The target was a transcriptional regulator, or possibly one domain of it: MLKIDAIAFFGSKTKLANVAGVRLASVAAWGELVPEGRAMRLQEASGGELQYDPKVYDEYRKAKRAGRLNNENHH

The starting binder was an antibody Fv, numbered sequentially along each chain: VH: QVQLVQSGAEVKKPGASVKVSCKASGYSSTDLATHWVRQAPGQGLEWMGRIRRTDSEPKYAPRLQDRVTMTRDTSTSTVYMELSSLRSEDTAVYYCARPVKMDSMYWGQGTTVTVSS VL: DVVMTQSPLSLPVTLGQPASISCKSSQSLVSIFGIDYVNWFQQRPGQSPRRLIYWTEDRASGVPDRFSGSGSGTDFTLKISRVEAEDVGVYYCMQQRDGMLTFGQGTRLEIK

Backbone model:
Amino acid sequence: MLKIDAIAFFGSKTKLANVAGVRLASVAAWGELVPEGRAMRLQEASGGELQYDPKVYDEYRKAKRAGRLNNENHH
Amino acid sequence: QVQLVQSGAEVKKPGASVKVSCKASGYSSTDLATHWVRQAPGQGLEWMGRIRRTDSEPKYAPRLQDRVTMTRDTSTSTVYMELSSLRSEDTAVYYCARPVKMDSMYWGQGTTVTVSS
Amino acid sequence: DVVMTQSPLSLPVTLGQPASISCKSSQSLVSIFGIDYVNWFQQRPGQSPRRLIYWTEDRASGVPDRFSGSGSGTDFTLKISRVEAEDVGVYYCMQQRDGMLTFGQGTRLEIK
């Protein structure tokens, strides 16, 4: 689940933070992906328009171990 | 703003297939589904299925899954819905729709498909 | 599989009077996180549908405040506090779950 897609769907970083049950500062600190621990809540809130796909997070972790990505998605 | 432009009206015979296109135009697209919804004359809305930009497998309504195929051309921002083995009861207006935001859904202008013997 | 049942199917209303439309689901819309996902759509004659209400109670952008939604569990209601001539059309409730859409059969609102 891309952060940019979640922001666009819910309309703002503030609305995304409220739906995700986090502070606005937490959303600002997120990397490219919504933290995996928040993705299922956002999937439900969007009626499944935003989807949690475990394979996306598995590939992200695989790429991170190979040193191909920044270490930004830790929340 | 997002605009959804659909292909023109079609007249088909029973047993044929129809392929309707839906092209998105405008600024900024998200990885959200394009839904297909049809409406027979004087009837309600019937969801047919959806396809996403990232090409996870399309989801189809169980009633139509054996006859409907949805595909995407990412290079042209175009989604296609193909319905095979057409029957007279498939006569309807076919809409594409995109839920761009939680509070809004963009609808195409509709494509009239007439199935007559 | 959820079925959405609307009542009434035909709703003649005098201009300026209130209108109320019921939508019932065959199953509870209770979610893991307690987030209901019932929507209301309006389809004016000869037009594509438009969203009026999302998350059961929240008005979509540009929707007049005379439209309100309420409900929980299996029972949901759309209210129009004062019907205007432009409100003529068909109203659909819709559940969206796991990216799948389920529409009610529609309620035709007409001016008496």

All structures and binding effects described here were predicted, not measured.

The first trial made three light-chain substitutions, L:F33Y, L:Y37N and L:Q96L, and predicted binding was weaker. (L: and H: mark the binder's light and heavy chains; target residues have no prefix.) In CDR-L1, L:Y33 kept the phenylalanine's contacts with M40, R41 and E44, while L:N37 gave up close packing against G47. In CDR-L3, leucine still met G47 but could not replace the glutamine's hydrogen bond to E49. The starting design remained the incumbent, the best so far.

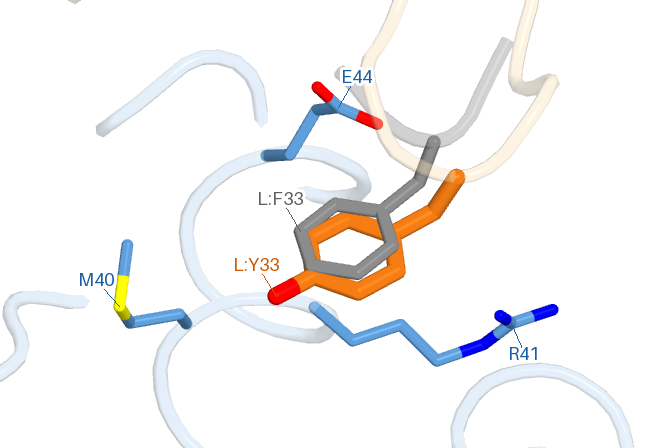
L:F33Y is shown beside M40, R41 and E44, with the old side chain gray, the new one orange and target residues blue. Here and below, any dashes link polar atoms that lie close in one sampled model; only those that persist from model to model count as bonds in the text.

The second trial combined H:L32I, H:R52V and L:Q96S, and underperformed badly in silico. In the incumbent, H:L32 lay against F9 and E49, H:R52 hydrogen-bonded to the E49 backbone, and L:Q96 also bonded to E49. The variant could not be placed reliably on the target, so its contacts were unknown. Disturbing several partners of E49 at once may have been too much.

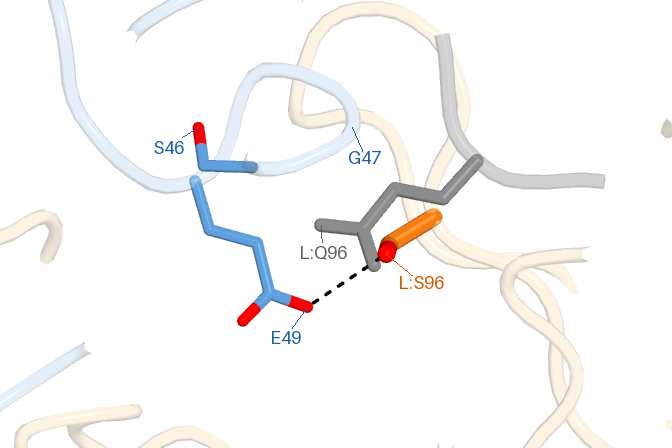
L:Q96S is shown with target residues S46, G47 and E49.

In the third trial, L:Y37N alone gave higher predicted affinity. The tyrosine had rested on G47, whereas the smaller asparagine only grazed E44 through G47, where a target helix runs into a loop. No new bond explained the gain, though a bulky ring may have crowded this turn. This variant became the incumbent.

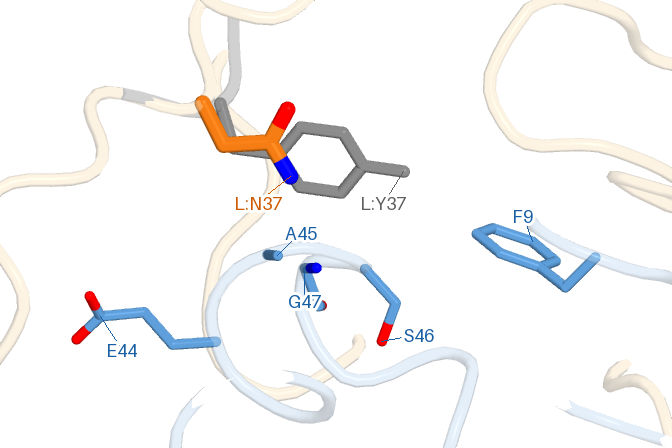
L:Y37N is shown with target residues F9 and E44 through G47.

The fourth trial, H:A33L in CDR-H1, left predicted binding about the same. Leucine packed against E49, which alanine had scarcely reached, and H:L32 gained contact with D5. However, the hydrogen bonds from H:R52 to Q51 and from the L:I32 backbone to E44 disappeared, as did L:I35 packing against E44. Gains and losses may have cancelled, and the substitution was not kept.

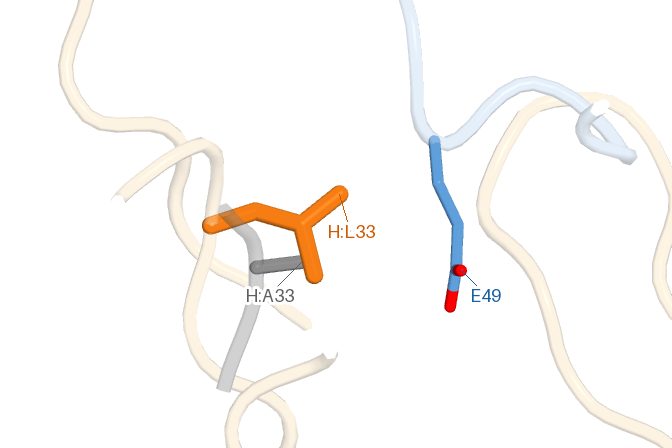
H:A33L is shown beside target residue E49.

L:F33Y, tested alone in the fifth trial, performed on a par with the incumbent in silico and was set aside. Either ring covered the helical residues M40, R41 and E44, although the tyrosine variant lacked this position's backbone hydrogen bond to E44. This design differed from that of the first trial only at L:96, which implicated L:Q96L in the earlier decline, probably through the lost bond to E49.

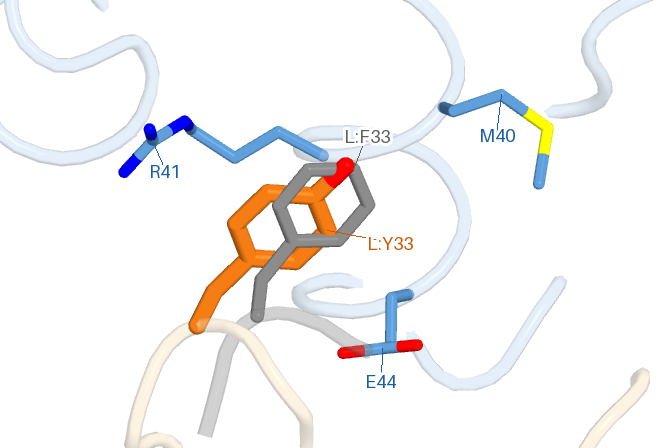
L:F33Y is shown with target residues M40, R41 and E44.

With H:H35A, the sixth trial, predicted affinity was far lower. The CDR-H1 histidine had hydrogen-bonded to E49, while alanine made no lasting contact, and the L:I32 backbone bond to E44 also vanished. A methyl group offers a carboxylate no hydrogen bond, so the result suggested that E49 needed a polar partner here. Histidine stayed.

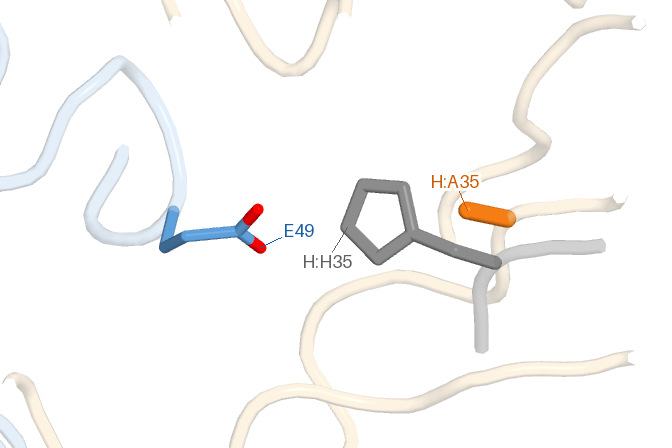
H:H35A is shown beside target residue E49.

The seventh trial brought together H:S56L, H:P99L and L:G99P, and underperformed the incumbent in silico. H:L56 lost the serine's faint contact with Q51, while H:L99 in CDR-H3 reached F9 as well as E49. In CDR-L3, the backbone hydrogen bond between L:G99 and G47 was gone. Proline restricts the backbone and lacks an amide hydrogen, making it a plausible but unproven cause. New bonds formed elsewhere to Q51 and G47, but L:I32 and L:F33 lost theirs to E44.

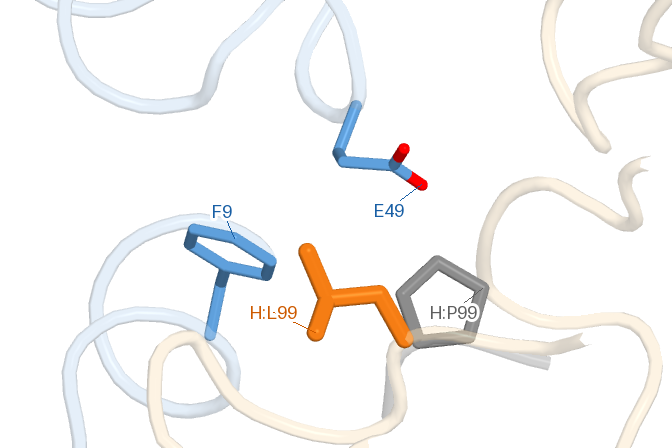
H:P99L is shown with target residues F9 and E49.

The eighth trial combined H:S29R, H:D31Y and H:K101R, and predicted binding was stronger. H:R29 brushed I4 and D5, where serine had made no stable contact. H:Y31 lost the aspartate's glancing contacts with D5 and E49, and H:R101 skimmed G11 in addition to A8 and F9. Nearby, H:L32 settled against D5, while L:I35 lost its packing with E44. Adding positive charge and removing negative charge near acidic D5 and E49 may have helped, but no substitution was isolated. All three entered the incumbent.

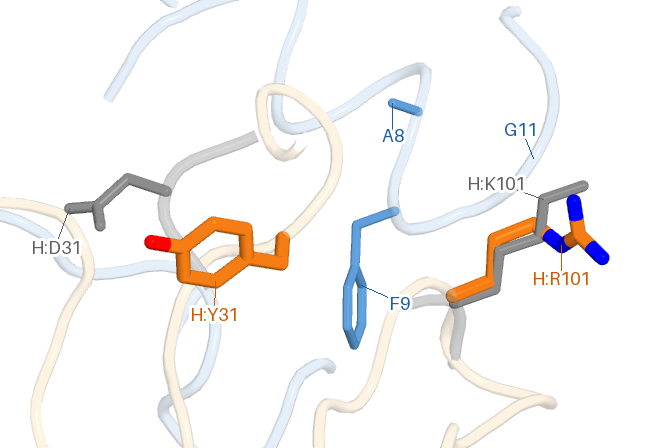
H:K101R and H:D31Y are shown with target residues A8, F9 and G11.

For the ninth trial, H:L32W, L:Y54N and L:W55Y, predicted binding was much weaker. H:W32 kept D5 and L50 but exchanged E49 for F9. In CDR-L2, L:W55 had spanned F10, V19 and A45, whereas the smaller tyrosine retained only the packing and backbone bond at A45. The framework substitution L:Y54N removed a marginal contact with K15, and L:F33 lost its bond to E44. Uncovering a hydrophobic patch could have been costly, but the three effects could not be separated.

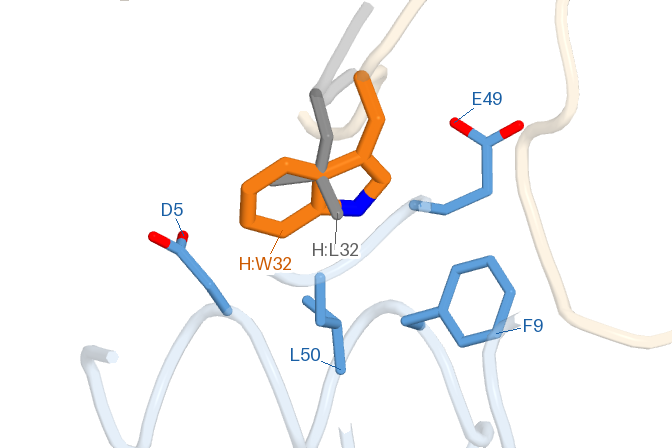
H:L32W is shown with target residues D5, F9, E49 and L50.

H:P99V, H:M102R and L:F33Y made up the tenth trial and lowered predicted affinity. In CDR-H3, valine added F9 to the proline's contact with E49, and arginine added F10 while preserving the methionine's packing and backbone bond with F9. On the light chain, L:Y33 no longer engaged E44, L:W55 left F10, and L:D98 lost its backbone bond to G47. The heavy-chain gains apparently came at the light chain's expense, and the incumbent stood.

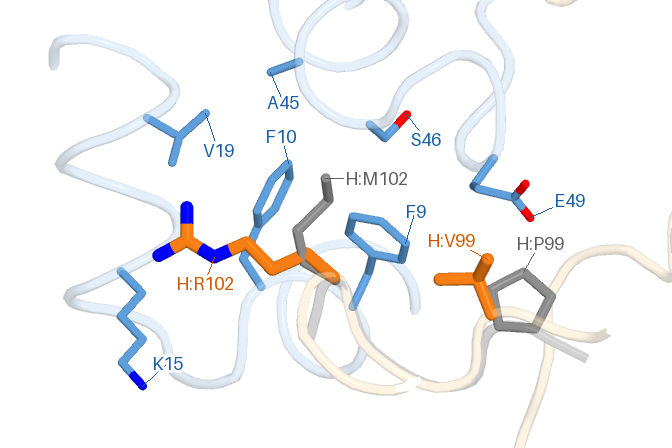
H:M102R and H:P99V are shown with target residues F9, F10, K15, V19, A45, S46 and E49.

The eleventh trial, L:D98E, made no appreciable difference to predicted affinity. Both residues bonded to G47 backbone to backbone, which probably explained why a longer acidic side chain was tolerated. L:I35 regained contact with E44, but the substitution was not carried forward.

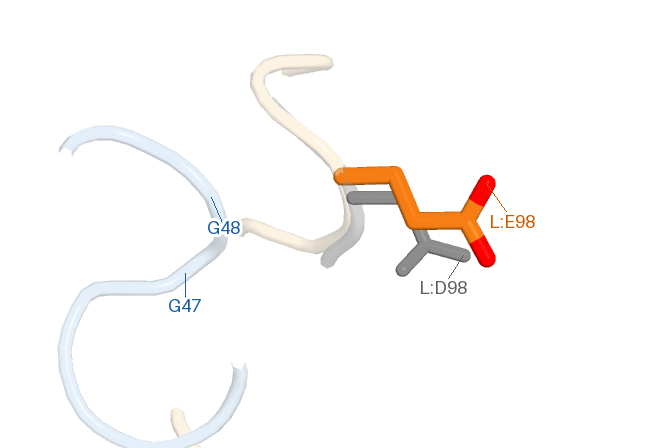
L:D98E is shown with target residues G47 and G48.

The twelfth trial introduced H:R29K, H:R50K and L:Y54N, and underperformed by a wide margin in silico. H:K29 lost the arginine's light touch on I4 and D5, H:K50 grazed G48 as its predecessor had, and L:N54 lost K15. These local changes were small, but hydrogen bonds disappeared between L:F33 and E44, L:Q96 and E49, and L:D98 and G47. The harm may therefore have been indirect, through the seating of the light chain.

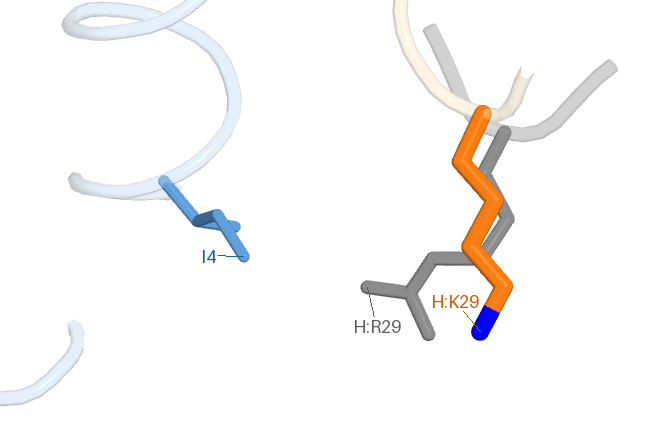
H:R29K is shown with target residue I4.

In the thirteenth trial, H:M102R alone weakened predicted binding. Arginine again kept the backbone bond to F9 and lay against both F9 and F10, while H:R52 lost a hydrogen bond to the G48 backbone. Touching more of the target did not help, perhaps because a charged group pays more than methionine does to shed water beside these nonpolar rings. Methionine was retained.

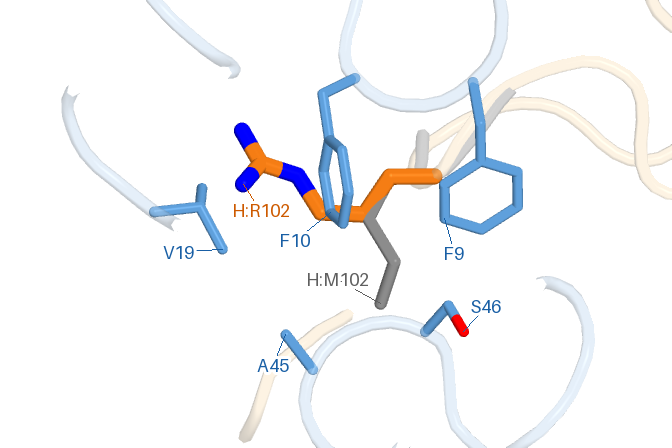
H:M102R is shown with target residues F9, F10, V19, A45 and S46.

The fourteenth trial, L:Y54G, gave much lower predicted affinity. Losing the tyrosine's fleeting contact with K15 hardly explained this. L:F33 also lost its backbone bond to E44, but that loss had been tolerated in the fifth trial. The framework ring may instead have supported neighbouring L:W55 and the surrounding loops. That would also fit the large declines in both trials containing L:Y54N, so their other substitutions could not safely be blamed.

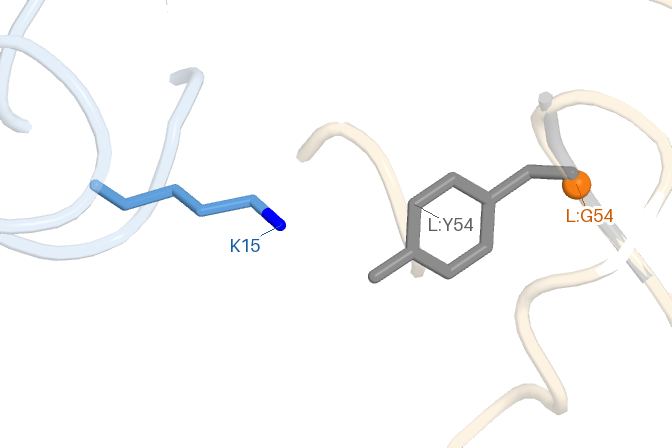
L:Y54G is shown with target residue K15.

After H:R53K, the fifteenth trial, predicted binding was essentially unchanged. The CDR-H2 arginine had formed a salt bridge with D5, whereas lysine made no persistent contact, and H:R52 lost its bond to the G48 backbone. The bridge seemed dispensable, at least with the positive charge preserved. The incumbent was kept.

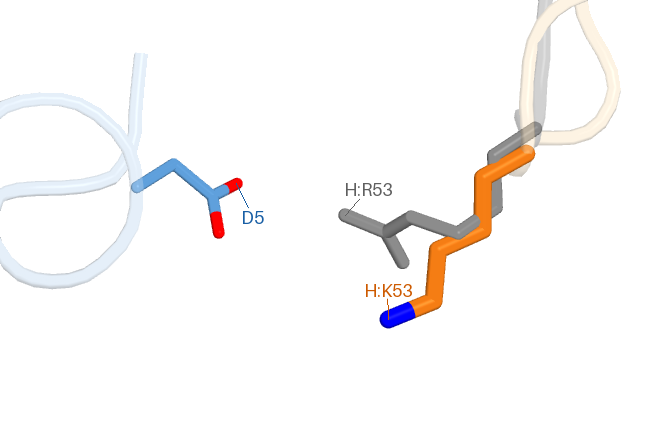
H:R53K is shown with target residue D5.

The best design overall came from the eighth trial and carried L:Y37N, H:S29R, H:D31Y and H:K101R. It outperformed the starting design in silico, with moderate confidence in its modelled interface. Its sequence was: VH: QVQLVQSGAEVKKPGASVKVSCKASGYSRTYLATHWVRQAPGQGLEWMGRIRRTDSEPKYAPRLQDRVTMTRDTSTSTVYMELSSLRSEDTAVYYCARPVRMDSMYWGQGTTVTVSS VL: DVVMTQSPLSLPVTLGQPASISCKSSQSLVSIFGIDNVNWFQQRPGQSPRRLIYWTEDRASGVPDRFSGSGSGTDFTLKISRVEAEDVGVYYCMQQRDGMLTFGQGTRLEIK

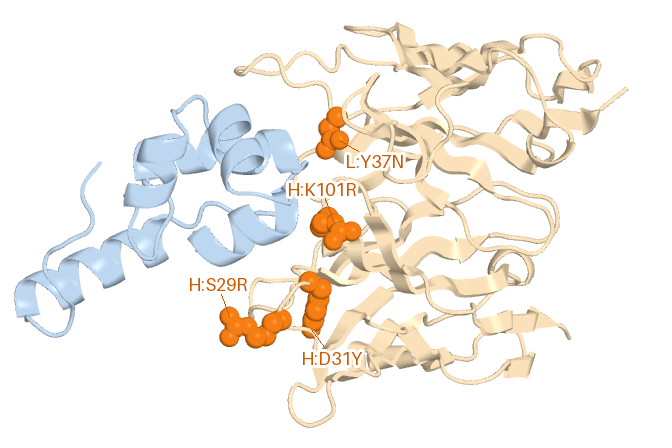
The final complex is shown with the target pale blue, the binder pale orange and the side chains that differ from the start as orange spheres.

Against this target, the predictions favored a binder that met the G47 to Q51 loop with hydrogen bonds. The clearest needs were polar partners for E49, namely histidine at H:35 and glutamine at L:96. H:R52 and the backbones of L:D98 and L:G99 also bonded to this loop, with H:L32 and H:P99 packed alongside, though their individual contributions were less certain. On the helices, the favored design placed uncharged methionine at H:102 against F9, a broad tryptophan ring at L:55 over F10, V19 and A45, and an aromatic ring at L:33 over M40, R41 and E44.

At the edges, the predictions preferred asparagine to tyrosine at L:37 and favored H:R29, H:Y31 and H:R101 as a set. They argued against removing the polar partners of E49, putting arginine at H:102 and, more tentatively, putting proline at L:99. They also strongly favored keeping L:Y54, however little of the target it touched.